Substitutions in a minibinder against a Streptomyces AfsR/SARP regulator

The binder covered one face of the N-terminal helix of its target, an AfsR/SARP family transcriptional regulator from an unclassified Streptomyces. This face was a low, alanine-rich strip with charged side chains along its margins.

The target sequence, possibly one domain of the protein: MNEAHLAACEVRVDALLSAGRFQEAVGDAVALVEEHPYHENVHAQLMRALYASGRRAAALEVYQSLRRRMSDDLGITPSPTTRSLHHAMLQDRPAQRYLSAAGAVRCPCPAPPSAAP

The starting minibinder, 94 residues long: SREAQAEREGRRMLRMARGLPPEGRRLIERLIRPLKNPGEYTPERFRRNLRALARHFKRDLKEGEVSMDDAIEFLDFLFFLGEVLEERRRRAAA

A model of the two together, with the target as the first chain:
């Protein structure tokens, strides 16, 4: 019950994120990253959950911890997708669309903000 | 028993699955079928079907074709079902 179970857990976290249940998503994603310390997608889910719940510094630290661990233990760097997510989070506060009255609550992550539950 | 609980919940999940897109519904049906058809369960088949369902749910959630609450409920049941079917398989092999 390993990779298929993990894939199903990832979808469950995606469902929580899409439903705006960010604190639950954080809790589930924390458990997943603890069990899968090199798995980039579950770390990205934790980053998105933390970011969406207003914990931007924690989200950035998740990325840095993953990057260090992958470098130290495996001699590799995060994928371009994970790096792009990190870069987007670093730059989001200056983005004008963040403070727009029409789009005040939008996620800069791959999930579209108009994808309603 | 846990098998009896899985059978009751499986019937409920099959009723809920009627509201899903056809691909997800068929995968739910395949995942549940071994409860009444023991020879149809192998860990590999269950894992393959669960992975396929996860792929379809990822798309269906994004497109709004399954509710987030329903997807969570299906997945939680399938985690339980997998344990029940594996436990039954191990007892039959012992």
């Amino acid at each position: 019950m390993n990779e298929a179970h993990l894939a199903a857990c990832e979808v469950r976290v995606d469902a929580l994120l899409s439903a705006g249940r960010f604190q639950e998503a954080v809790g589930d994603a924390v458990a997943l990253v603890e069990e899968h310390p090199y798995h980039e997608n579950v770390h990205a889910q934790l980053m998105r959950a933390l970011y969406a719940s207003g914990r931007r510094a924690a989200a950035l630290e998740v990325y840095q911890s993953l990057r260090r661990r992958m470098s130290d233990d495996l001699g590799i760097t995060p994928s371009p997708t994970t790096r792009s997510l990190h870069h987007a989070m670093l730059q989001d506060r200056p983005a004008q669309r963040y403070l727009s009255a029409a789009g005040a609550v939008r996620c800069p992550c791959p999930a579209p903000p108009s994808a309603a539950p | 028993s846990r098998e009896a609980q899985a059978e009751r919940e499986g019937r409920r999940m099959l009723r809920m699955a009627r509201g899903l897109p056809p691909e997800g519904r068929r995968l739910i049906e395949r995942l549940i079928r071994p409860l009444k058809n023991p020879g149809e369960y192998t860990p590999e088949r269950f894992r393959r079907n669960l992975r396929a369902l996860a792929r379809h749910f990822k798309r269906d959630l994004k497109e709004g074709e399954v509710s987030m609450d329903d997807a969570i409920e299906f997945l939680d049941f399938l985690f339980f079902l997998g344990e029940v079917l594996e436990e039954r398989r191990r007892r039959a092999a012992a």

Binder helices 3 and 4 lay against the strip. From helix 3, Arg47, Leu50, Ala54 and Leu61 met the target's alanines. From helix 4, Met68, Ile72, Leu75 and Phe79 covered the stretch from target Ala19 back to His5. Binder Arg51, Asp69 and Asp76 formed salt bridges with target Glu3, Arg21 and Arg12, respectively.

The structures were computed, so every effect on binding is a prediction rather than a measurement. Each design was compared with the template, meaning the best sequence up to that point.

1. The substitution p.Arg47Asn, in helix 3, ranked far better than the start and gave the new template. Arginine had rested against target Ala4. Asparagine kept that contact and added a hydrogen bond to target Asn2, although binder Leu75 lost touch with target Ala8. A short, neutral amide probably suited the beginning of the target helix better than a long cation.

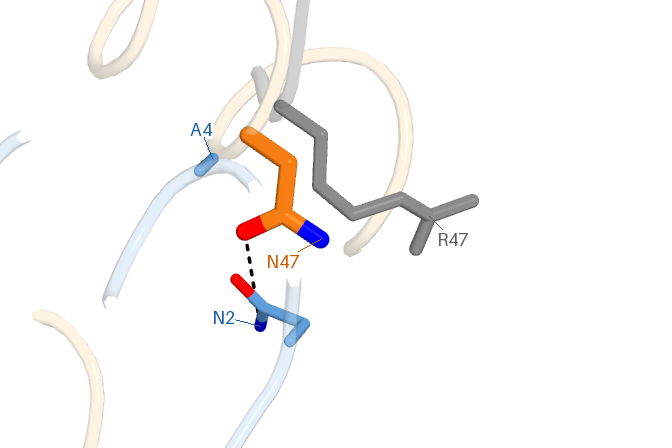
Close-up of p.Arg47Asn, with the old side chain gray, the new one orange, and target Asn2 and Ala4 blue. These views use one predicted model apiece and draw its polar contacts as dashes; the text goes by what most predictions agree on, which may be fewer bonds.

2. In helix 4, p.Phe79Tyr was predicted to impair binding severely. Phenylalanine had sat against target His5, Ala8 and Cys9, whereas the tyrosine design could not be placed reliably on the target. The cost of burying an added hydroxyl is a plausible cause, though there was no dependable structure to support it. Phe79 stayed.

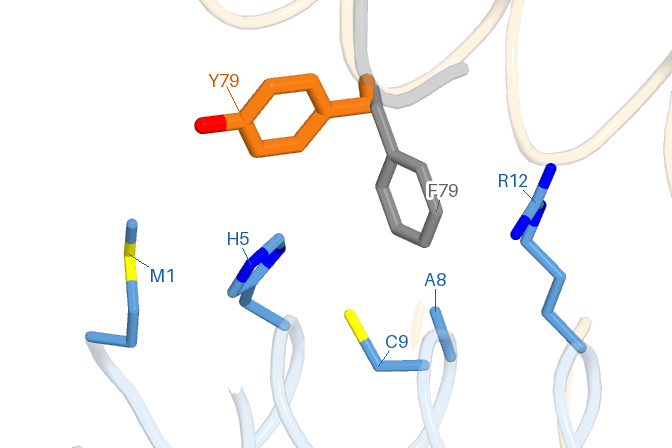
The site of p.Phe79Tyr, with target Met1, His5, Ala8, Cys9 and Arg12.

3. The p.Leu50Lys design was far inferior by the score and was dropped. Lysine reached target Ala4 and Ala8 from helix 3 just as leucine had, and binder Leu75 even regained Ala8. The penalty more likely came from chemistry than from lost contact, since alanine methyl groups offer nothing to compensate a partly buried charge.

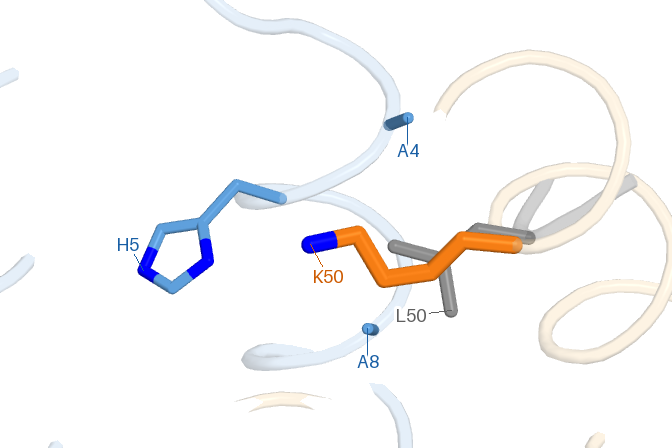
The substitution p.Leu50Lys beside target Ala4, His5 and Ala8.

4. At the next position, p.Arg51Leu was predicted to improve binding and was carried forward. In the template, Arg51 touched target Ala4 but no longer made its original salt bridge. Leucine lay against both Glu3 and Ala4 of the target, and binder Leu75 recovered target Ala8. A compact nonpolar side chain seemed to fit this shallow surface better than an unpaired arginine.

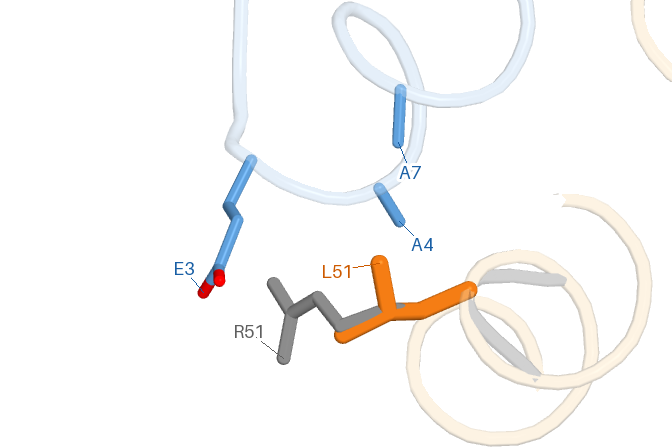
View of p.Arg51Leu with target Glu3, Ala4 and Ala7, the old binder superposed on the new pose.

5. Further along helix 3, p.Lys58Trp ranked far worse, so lysine remained. Lys58 had only grazed target Val11, while tryptophan pressed against both Val11 and Asp14. The indole may have crowded the interface or shielded the target's carboxylate from water, outweighing the extra contact.

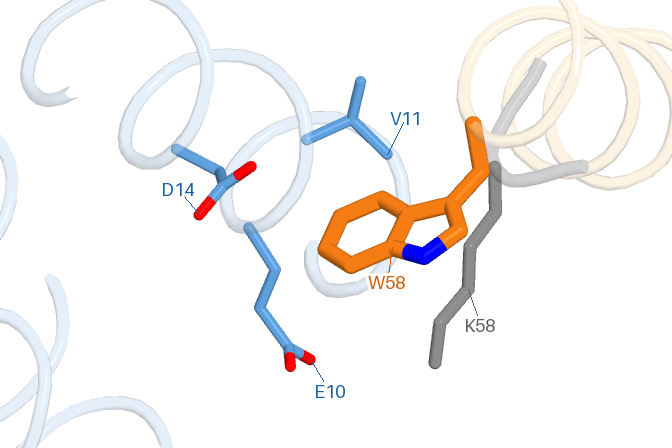
The substitution p.Lys58Trp opposite target Glu10, Val11 and Asp14.

6. With p.Asp76Gln, in helix 4, the ranking hardly moved and the template stood. The salt bridge to target Arg12 became a hydrogen bond, with the side chains still lying together. Binder Ile72 gained target Arg21, while binder Leu75 lost target Ala8. A neutral polar partner apparently served the arginine about as well as a charged one.

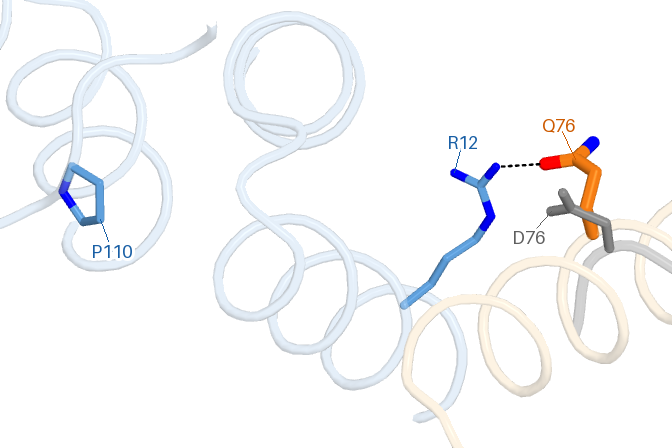
Target Arg12 and Pro110 around p.Asp76Gln.

7. At the same site, p.Asp76Trp was predicted to impair binding greatly and was not kept. Tryptophan gave up the salt bridge and merely brushed target Arg12. Binder Ile72 and Phe79 picked up target Arg21 and Arg12, respectively, but binder Leu61 came away from target Ala15. These shifts suggested that the large ring disturbed how the helices sat together.

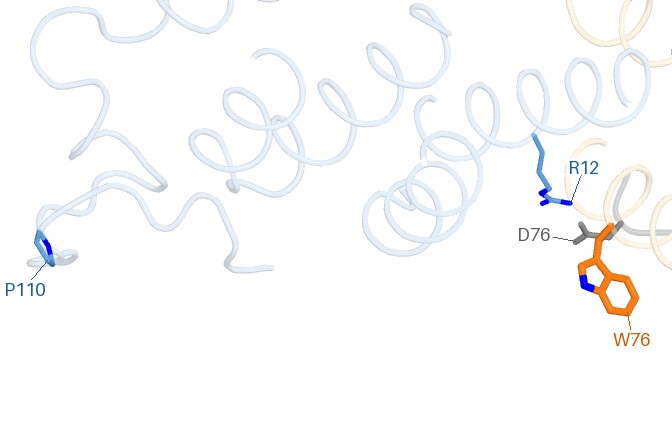
Close-up of p.Asp76Trp with target Arg12 and Pro110.

8. Near the binder's C terminus, p.Arg90Ser scored about level with the template, which was retained. Neither arginine nor serine engaged the target consistently, so removing the charge from this end of helix 4 probably mattered little to the interface.

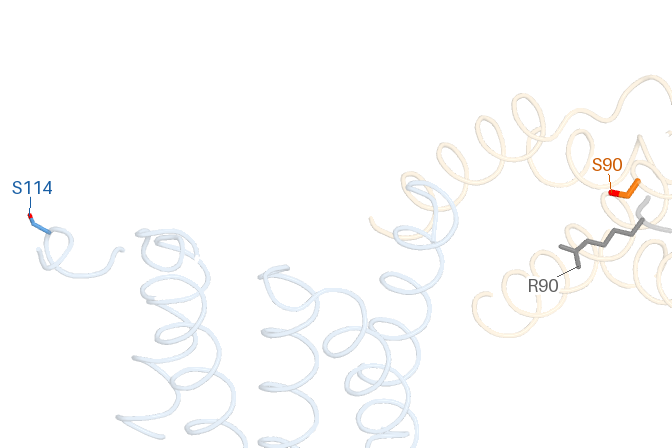
The site of p.Arg90Ser, with target Ser114.

9. The p.Met68Ile design ranked about the same and was not adopted. At the start of helix 4, isoleucine covered target Ala15, Ser18 and Ala19 as methionine had, although binder Leu61 lost Ala15. This patch appeared to accept either a flexible or a branched hydrophobic side chain.

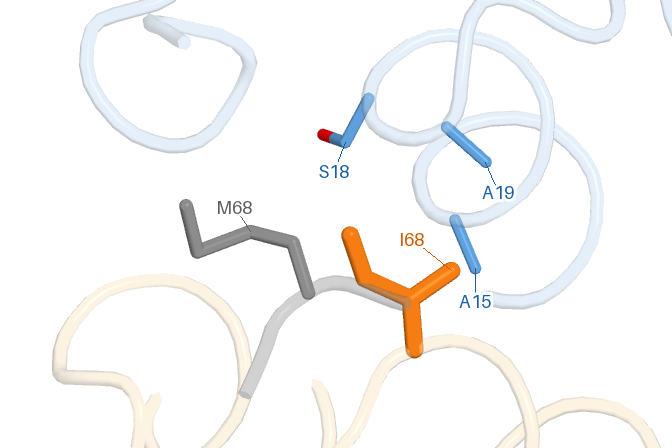
The substitution p.Met68Ile beside target Ala15, Ser18 and Ala19.

10. Predicted binding was essentially unchanged by p.Glu83Ile, and the template stayed. This position lay a turn beyond Phe79 in binder helix 4, where glutamate had no lasting contact with the target. Making it hydrophobic did not create one.

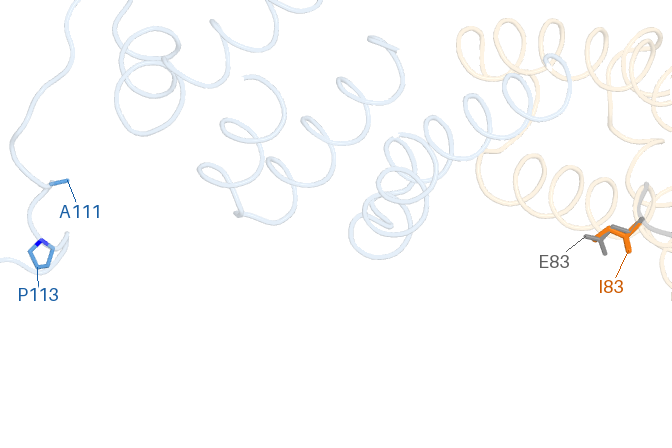
View of p.Glu83Ile with target Ala111 and Pro113.

11. Toward the end of helix 3, p.Leu61Tyr was inferior by the score, and leucine was kept. Leucine had leaned on target Ala15, but tyrosine found no stable partner, and binder Leu75 lost target Ala8. The longer, flat ring presumably could not settle where the aliphatic branch had fitted.

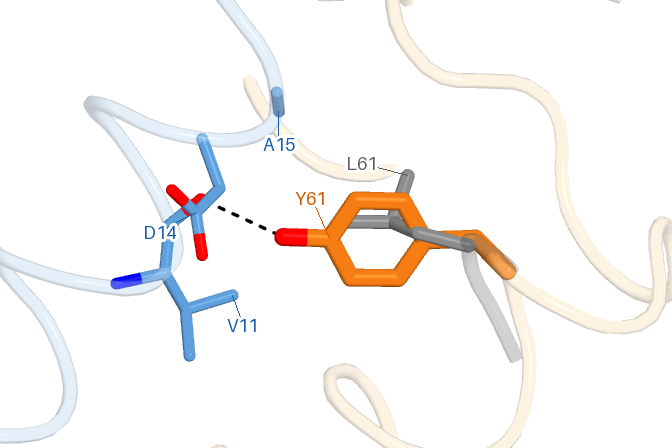
Target Val11, Asp14 and Ala15 around p.Leu61Tyr.

12. The p.Met68Pro design ranked better and became the template. Proline met the same target residues as methionine, Ala15, Ser18 and Ala19, while binder Ile72 gained target Arg21. Since isoleucine had covered this patch without benefit, the advantage may have come from the backbone. Proline is well suited to a helix's first turn, where it restricts motion while presenting a small nonpolar ring.

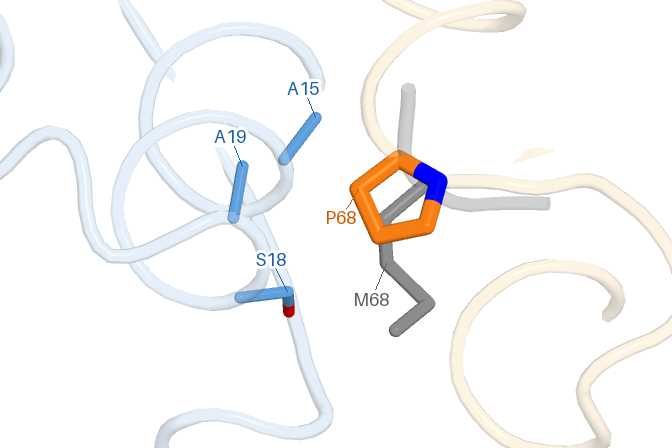
Close-up of p.Met68Pro with target Ala15, Ser18 and Ala19.

13. On this template, p.Asp76Leu was predicted to impair binding and was discarded. Aspartate had both touched and ion-paired with target Arg12, whereas leucine made no persistent contact with the target. As with tryptophan, a hydrophobic group seemed a poor neighbor for the charged guanidinium.

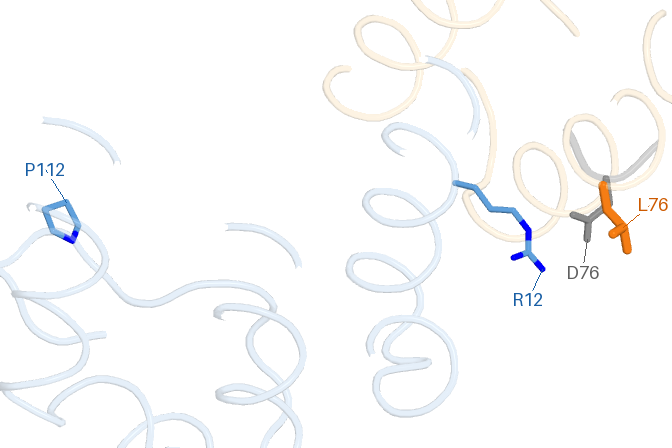
The substitution p.Asp76Leu with target Arg12 and Pro112.

14. The substitution p.Glu83Asp made no clear difference to the ranking and was not carried forward. The shorter acid, like glutamate and isoleucine before it, formed no regular contact with the target, consistent with a position outside the working interface.

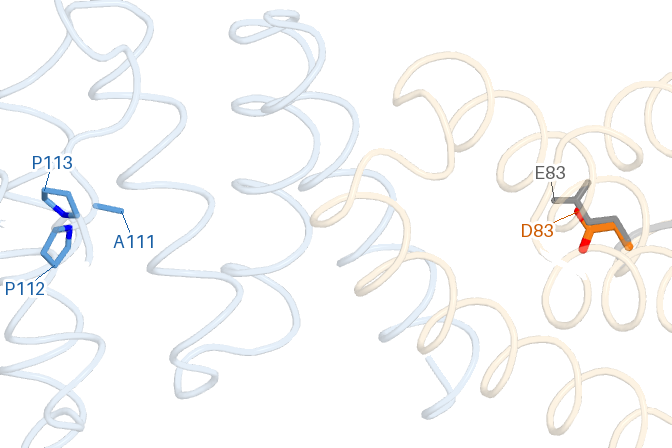
The site of p.Glu83Asp, with target Ala111, Pro112 and Pro113.

15. Early in helix 4, p.Asp69Phe was comparable by the score, leaving the template in place. The salt bridge to target Arg21 disappeared, phenylalanine found no replacement partner, and binder Ile72 also lost Arg21. The ion pair probably contributed little, as is common at an interface rim where water competes for both charges.

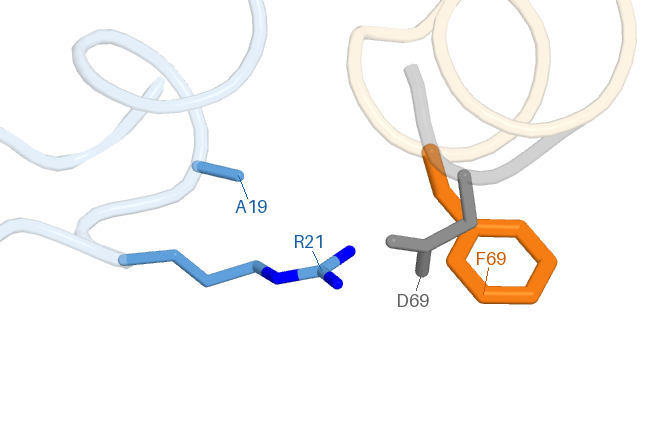
View of p.Asp69Phe with target Ala19 and Arg21.

16. In helix 3, p.Phe46Trp left predicted binding about where it was, and Phe46 stayed. Although the position adjoined binder Asn47, neither aromatic ring held a contact with the target, which may be why the added bulk was tolerated.

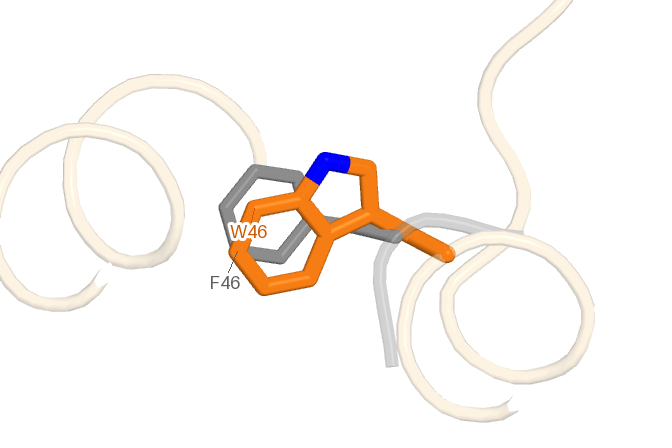
Close-up of p.Phe46Trp, with no target residue near enough to be drawn.

17. The p.Asp69Glu design ranked alongside the template and did not replace it. Glutamate preserved the charge but not the salt bridge to target Arg21, and it only skimmed target Ala19. Binder Ile72 again lost Arg21. Together with the phenylalanine result, this suggested that the bridge was dispensable.

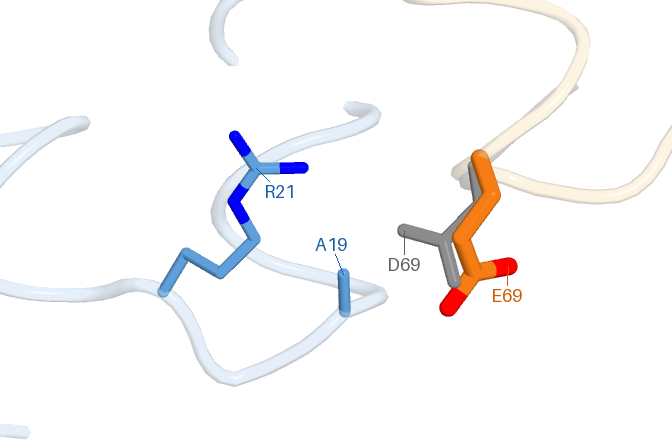
Target Ala19 and Arg21 beside p.Asp69Glu.

18. With p.Asp76Gly, predicted binding showed little change, and aspartate was retained. Glycine made only marginal contact with target Arg12, which binder Ile72 also ceased to touch. Loss of the salt bridge therefore could not by itself explain the leucine and tryptophan results. Their hydrophobic bulk was the likelier problem.

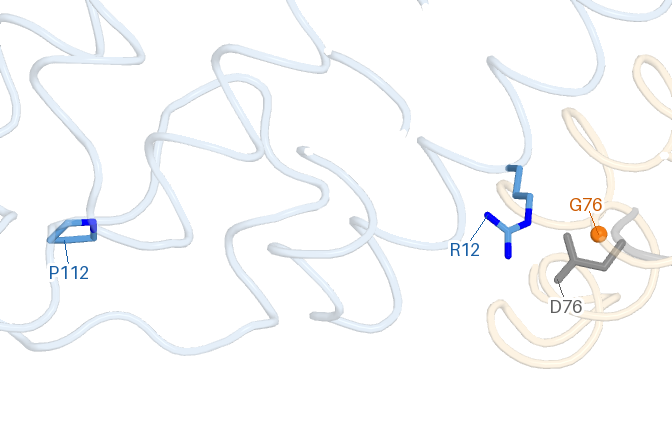
The substitution p.Asp76Gly with target Arg12 and Pro112.

19. In helix 4, p.Phe80Val was roughly equivalent by the score, so the template stood. Unlike its binder neighbor Phe79, Phe80 had no sustained contact with the target, and neither did valine. The interface apparently had no need of this ring.

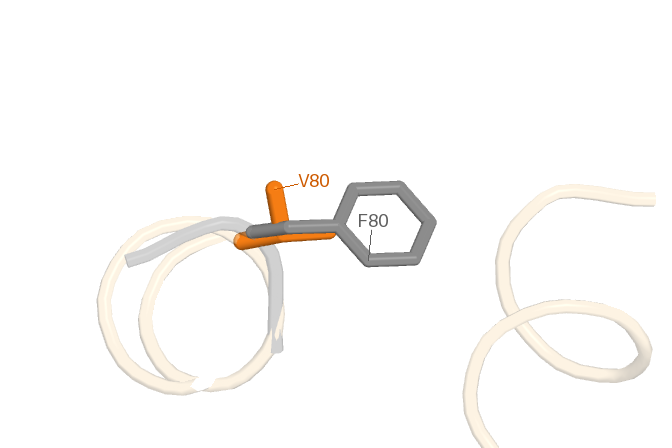
View of p.Phe80Val, with no target residue close enough to show.

The best design overall was design 12, carrying p.Arg47Asn + p.Arg51Leu + p.Met68Pro. It ranked far better than the start, and its interface was predicted with confidence. In its model, binder Arg55 formed a salt bridge with target Glu3. Binder Asn47 still touched target Ala4, but its hydrogen bond to Asn2 was no longer evident, leaving that bond an uncertain explanation for the asparagine's benefit.

The final sequence: SREAQAEREGRRMLRMARGLPPEGRRLIERLIRPLKNPGEYTPERFNRNLLALARHFKRDLKEGEVSPDDAIEFLDFLFFLGEVLEERRRRAAA

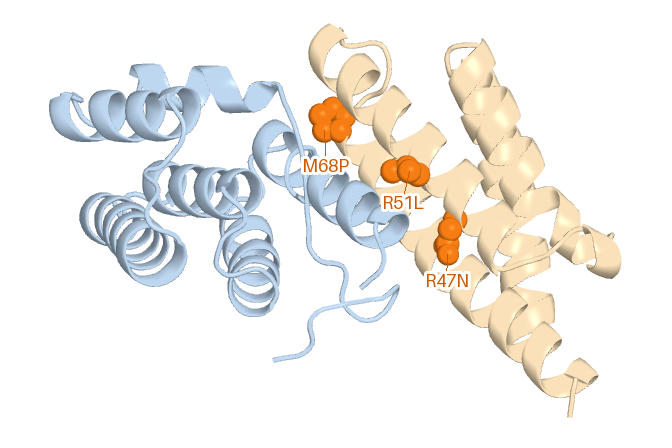
The whole final complex, with the target pale blue, the binder pale orange, and side chains that differ from the start as orange spheres.

For this target, the predictions favored a closely fitting, mostly nonpolar face laid along the alanine-rich helix. Binder Leu50, Leu61 and Phe79 each outranked the alternative tried, while Ala54, Ile72 and Leu75 completed the face but were never varied. At the ends of the strip, the models preferred compact side chains: a short amide at binder position 47 and leucine at 51, both over target Ala4, and proline at 68, against target Ala15, Ser18 and Ala19.

The salt bridges from binder positions 69 and 76 each appeared optional, and positions 46, 80, 83 and 90 were indifferent to the substitutions tried. The predictions argued against a positive charge at 50, tyrosine at 61 or 79, and tryptophan at 58. Beside target Arg12, they favored keeping binder position 76 small or polar and free of hydrophobic bulk.